# Shaping a minibinder for a nucleotidyltransferase domain

The target is a nucleotidyltransferase domain-containing protein from a candidate division KSB1 bacterium.

Target sequence: MAALPNSVRAKVEELIRLLNTNDLKILQAYVFGSYAQGRQTEWSDIDLALVSDRFEGDFFNDRCKLSPFVIKIDTGIETHPFSPRDFTKDDPFVEEIIETGIRIV

Starting binder: MTDLEIFRRGRKLLKEIFEDFIEDYKENAKGKEDEFERAKRQIEKEVEAFRRKLARKGLEEGVKEILRFGKEMLEKLAN

Predicted starting complex, target first:
Amino acid sequence: MAALPNSVRAKVEELIRLLNTNDLKILQAYVFGSYAQGRQTEWSDIDLALVSDRFEGDFFNDRCKLSPFVIKIDTGIETHPFSPRDFTKDDPFVEEIIETGIRIV
Amino acid sequence: MTDLEIFRRGRKLLKEIFEDFIEDYKENAKGKEDEFERAKRQIEKEVEAFRRKLARKGLEEGVKEILRFGKEMLEKLAN
């Protein structure tokens, strides 16, 4: 299993803590993509899947719930919100996240 | 609601978020080149996320709208 850099893990955990304290409880979180596979460059975004009951399953609205917190932290995190209903291995994208990602929550 | 109506609701919320973010930048960081570039990059990142989703859904009017919106917000940041 590839190790996530400590500084990246710290930034992700900080965002999750901020979300949890602002009524956006995160039920599951995965880092995936280049950072999970150790193929990142200094310009790579951190791909972060976030599962919460507060997400309705609509990208535009769910992303807007995250934007105030992500903008203020500005850690290069690209968020991918999911409702629990949508976060299943029936979706090939979700399956890839679960099988190749690094679980944080 | 149609996909376009859902997008327009989201864009309205995003406008409020960006306007607050720009106001904070102007109060605390205006004139600092690295802070300006960071703020610009964050606005561009959110606009691009919306654009990609709209393009995948085939919502060409939405794509035009989010790009125009992005330009307007960047102009507000710079002024």

The site on the target is mostly helical, with a nonpolar stretch (F59, F60, C64, P68, I71) among polar and charged residues such as D58, R63, S67 and E78. The 79-residue binder faces it with two helices. All structures and binding effects here are computed, not measured.

Each mutant makes one edit to the parent sequence, meaning the best binder so far, and is compared with it.

## Mutant 1

Q: Binder L54, in helix 2, rests against target F60. What does L to K at position 54 do?

A: The predicted effect is strongly negative, and the parent sequence stays. No reliable binding pose emerges, perhaps because a charge suits this aromatic patch poorly.

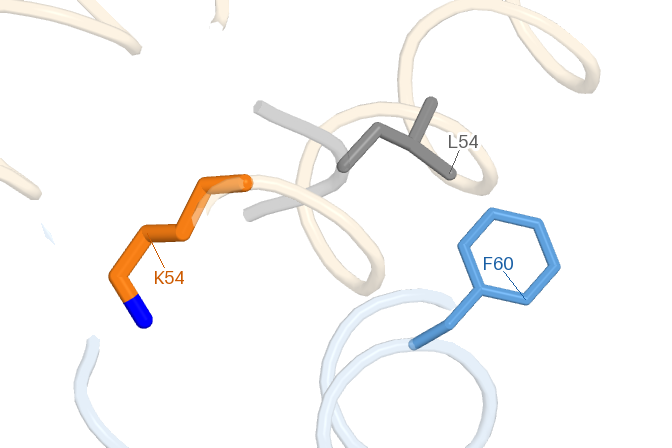
L to K at position 54 near target F60, with the old side chain gray, the new one orange and target residues blue. Throughout, dashed lines are the polar contacts of just the one model drawn; some don't hold up in repeat predictions, and the text doesn't count them.

## Mutant 2

Q: In helix 2, E46 forms a salt bridge with target R63 and a hydrogen bond with target S67. How does E to Q at position 46 fare?

A: It is predicted to diminish binding sharply and is dropped. The complex cannot be modelled with confidence. Glutamine has a similar shape but no charge, suggesting that the salt bridge matters.

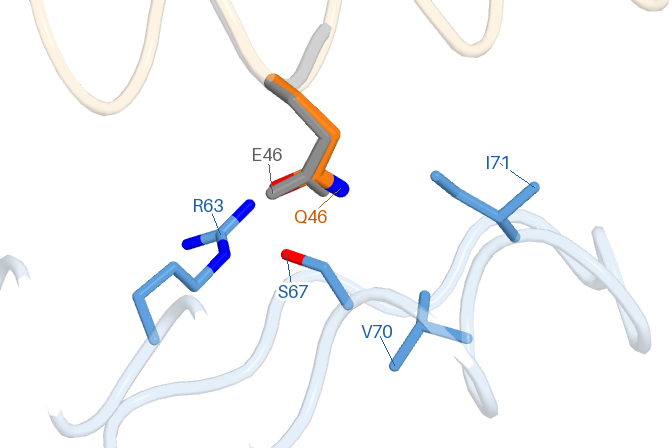
E to Q at position 46, overlaid on the parent's pose, with target R63, S67, V70 and I71.

## Mutant 3

Q: K53, in helix 2, lies against target F59 and F60. What follows from K to E at position 53?

A: The edit is predicted to boost binding and enters the parent sequence. Glutamate touches the same two rings, so the contacts leave the gain unexplained.

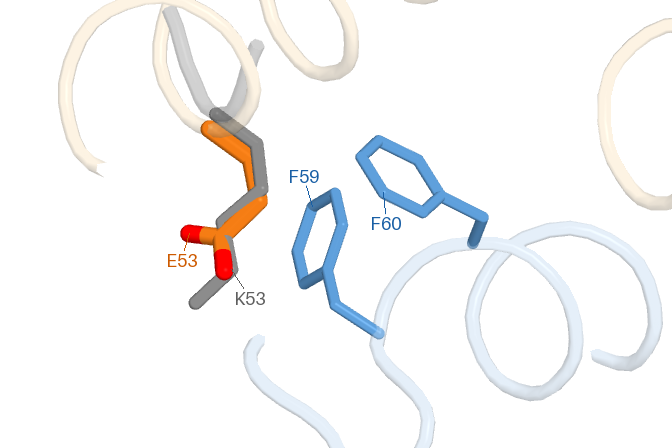
K to E at position 53, with target F59 and F60.

## Mutant 4

Q: From helix 1, F7 meets target F60. What happens with F to K at position 7?

A: This is predicted to be very harmful and is discarded. K7 finds no lasting partner, binder E53 loses target F60, and binder Q42 loses its hydrogen bond to target D74. The ring probably helps seat the binder.

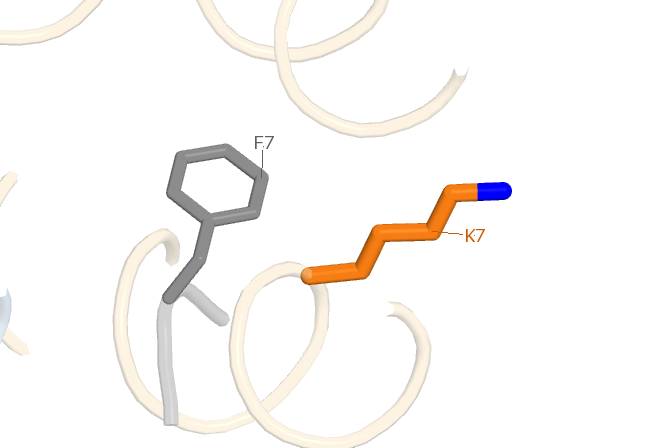
F to K at position 7, with the old binder overlaid on the new pose and no target residue near enough to draw.

## Mutant 5

Q: K45, in helix 2, only grazes target D45, R63, G76, I77 and E78. What about K to Q at position 45?

A: The predicted effect is neutral, so the parent sequence stands. Q45 and binder Q42 form hydrogen bonds to the backbones of target I77 and I71, respectively. These may merely replace bonds to water.

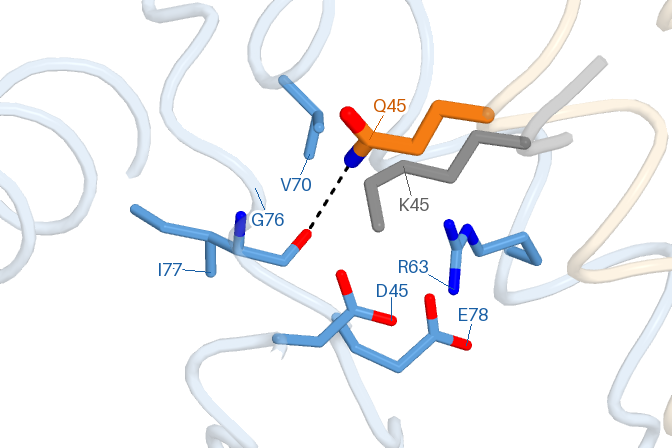
K to Q at position 45, with target D45, R63, I77 and E78.

## Mutant 6

Q: Q42, in helix 2, touches target D74 and hydrogen-bonds to it. What does Q to F at position 42 bring?

A: It is predicted to boost binding greatly and is carried forward. The ring settles against target S67, I71 and T75, probably burying more nonpolar surface. Among other shifts, binder R38 trades its salt bridge with target D74 for a hydrogen bond to the backbone of target I71, and binder A49 reaches target F59.

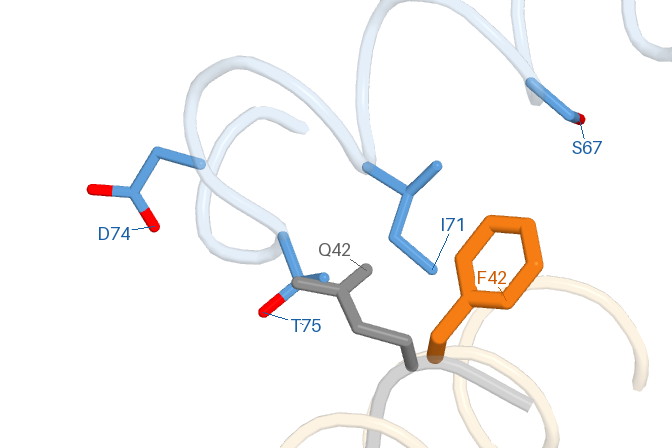
Q to F at position 42, with target S67, I71, D74 and T75.

## Mutant 7

Q: R41, in helix 2, just brushes target T75. How does R to M at position 41 compare?

A: It is predicted to be harmless but offers no gain, so arginine remains. Methionine makes the same faint contact, suggesting that this position contributes little.

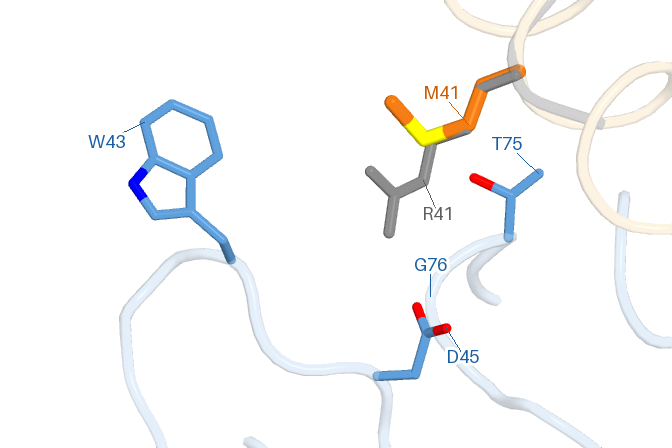
R to M at position 41, with target W43, D45, T75 and G76.

## Mutant 8

Q: E53, in helix 2, sits against target F59 and F60. What does E to V at position 53 do?

A: The predicted effect is negative, and glutamate stays. Valine touches both rings, as lysine and glutamate do, so contacts cannot explain the order. Its branched shape may suit the helix less well.

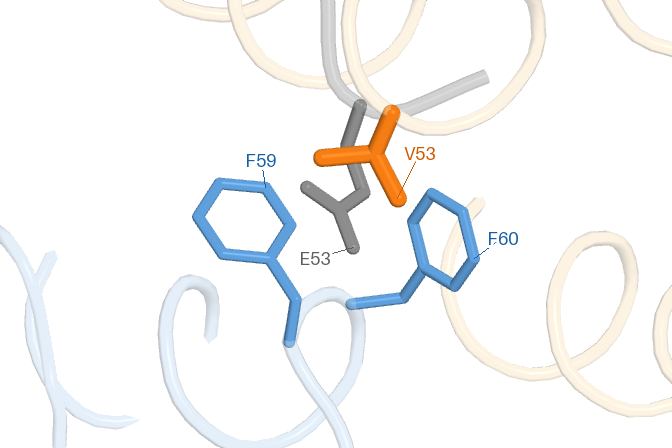
E to V at position 53, with target F59 and F60.

## Mutant 9

Q: Binder E46 pairs with target R63 and hydrogen-bonds to target S67. What comes of E to Y at position 46?

A: Predicted to be very harmful, the edit is left behind. Tyrosine touches both residues but makes neither bond, and binder F42 loses target S67. As with glutamine, the missing negative charge is a likely cause.

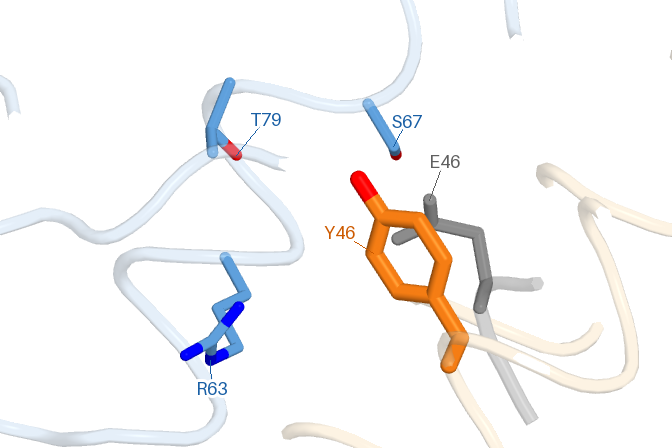
E to Y at position 46, with target R63, S67 and T79.

## Mutant 10

Q: R38, in helix 2, hydrogen-bonds to the backbone of target I71. What about R to Y at position 38?

A: Predicted binding is about the same, and the parent sequence is unchanged. Tyrosine lies against target I71 and T75 and hydrogen-bonds to both backbones, yet the extra contacts bring no clear benefit.

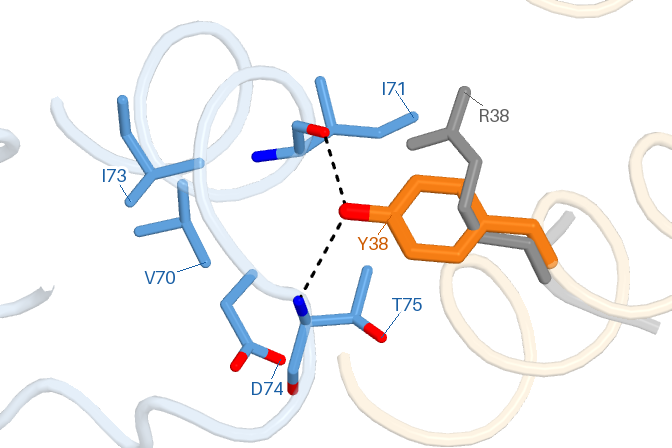
R to Y at position 38, with target I71, D74 and T75.

## Mutant 11

Q: L14, in helix 1, contacts target C64. How does L to Y at position 14 fare?

A: The predicted effect is strongly negative, so leucine stays. Tyrosine keeps that contact and hydrogen-bonds to target S67. However, binder F42 loses that serine, and binder R9 loses its salt bridge with target D58. The larger ring may crowd the interface.

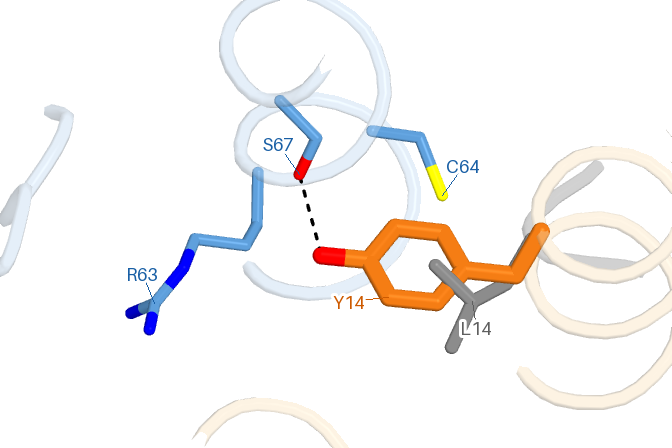
L to Y at position 14, with target R63, C64 and S67.

## Mutant 12

Q: Binder L54 leans on target F60. What happens with L to E at position 54?

A: It is predicted to diminish binding greatly and is set aside. Glutamate still reaches the ring. Since both charges fare badly here, the position probably needs a nonpolar side chain.

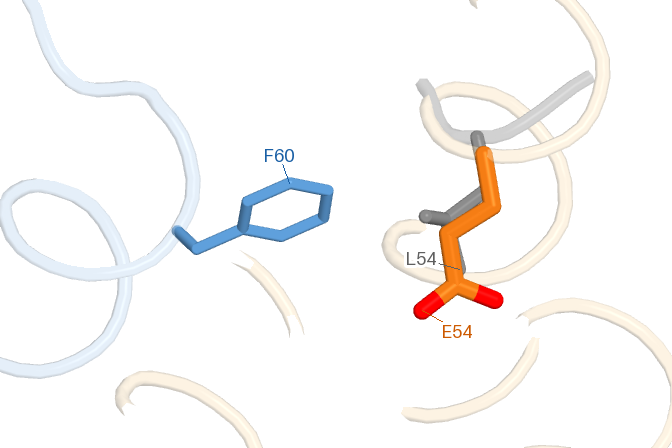
L to E at position 54, with target F60.

## Mutant 13

Q: G10, in helix 1, makes only glancing contact with target F60 and C64. What does G to M at position 10 bring?

A: The edit is predicted to be very harmful, and glycine remains. Methionine presses against target F60 and N61, while binder R9 loses its salt bridge with target D58. There may be too little room for a long side chain.

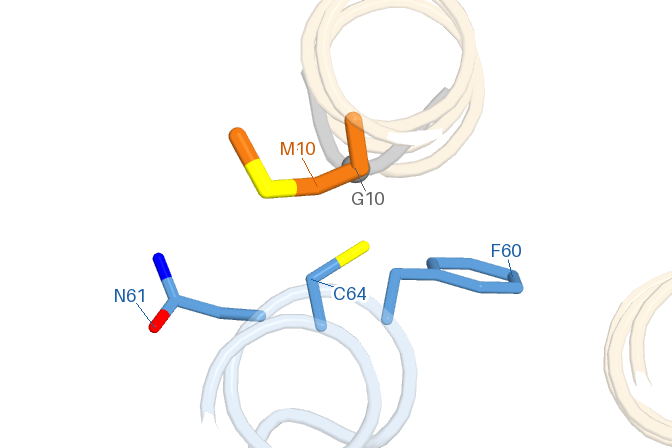
G to M at position 10, with target F60, N61 and C64.

## Mutant 14

Q: I6, in helix 1, touches target D58. What follows from I to K at position 6?

A: This is predicted to be helpful and joins the parent sequence. Lysine keeps the contact, and binder R9 gains one with target N61. A positive charge plausibly suits this acidic loop, although K6 forms no modelled salt bridge.

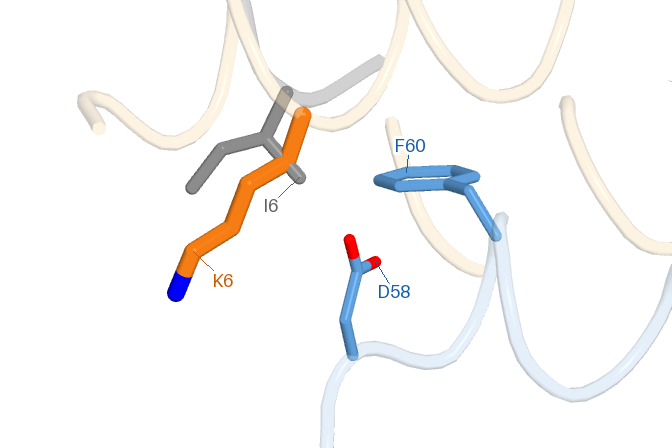
I to K at position 6, with target D58 and F60.

## Mutant 15

Q: Binder F7 lies against target F60. How does F to I at position 7 compare?

A: The predicted effect is negative, so phenylalanine stays. Unlike lysine, isoleucine preserves the contact, but it probably covers the target's ring less fully than phenylalanine does.

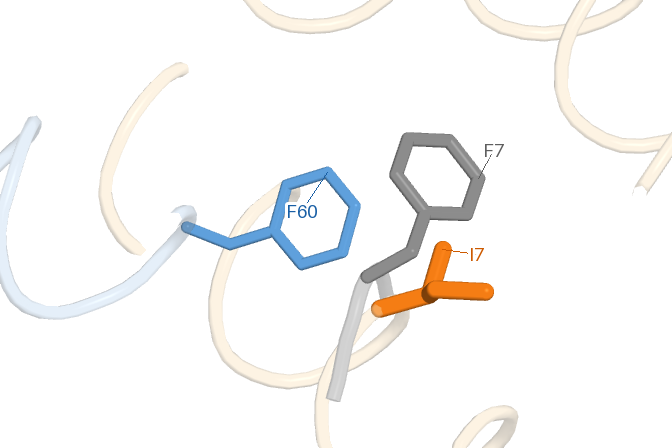
F to I at position 7, with target F60.

## Mutant 16

Q: A49, in helix 2, meets target F59. What does A to V at position 49 do?

A: It is predicted to diminish binding and is not kept. Valine adds contact with target R63, while binder K45 shifts from target T75 to E78. The added bulk may fit poorly, and valine also favors helices less than alanine does.

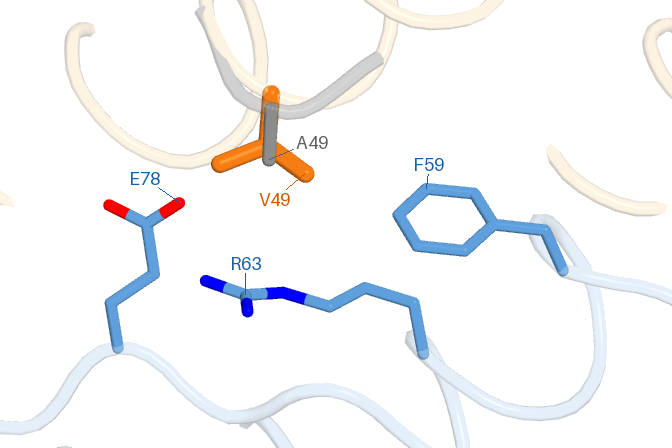
A to V at position 49, with target F59, R63 and E78.

## Mutant 17

Q: F21, in helix 1, rests on target I71. What comes of F to E at position 21?

A: The edit is predicted to be harmless, with no advantage, and the parent sequence stands. Glutamate keeps the contact, so a ring seems unnecessary here.

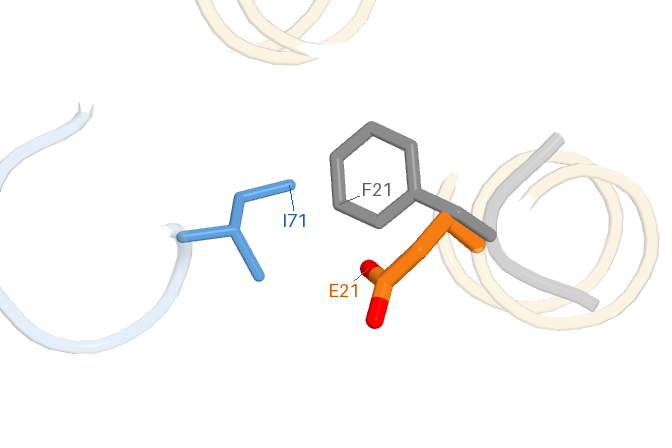
F to E at position 21, with target I71.

## The overall best design

Mutant 14 ranks highest, with a confidently modelled interface and far better predicted binding than the start. It combines K to E at position 53, Q to F at position 42 and I to K at position 6.

Final binder: MTDLEKFRRGRKLLKEIFEDFIEDYKENAKGKEDEFERAKRFIEKEVEAFRRELARKGLEEGVKEILRFGKEMLEKLAN

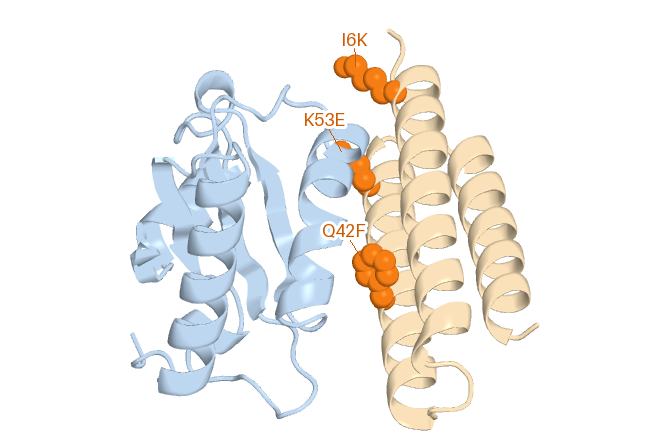
The final complex, with the target pale blue, the binder pale orange and side chains that differ from the start as orange spheres.

## What this target wants

The predictions favor a closely fitted nonpolar face on the binder: an aromatic F7 and a nonpolar L54 against target F60, leucine at position 14 against target C64, and an aromatic F42 against target S67 and I71. Alongside these, they favor a negative E46 paired with target R63, glutamate over lysine or valine at position 53, and lysine over isoleucine at position 6, near target D58.

Binder positions 21, 38, 41 and 45 each tolerate the one alternative tried. The predictions argue against a charge at position 54, lysine at 7, loss of the charge at 46, and added bulk at 10, 14 or 49, even when the larger side chain touches more of the target.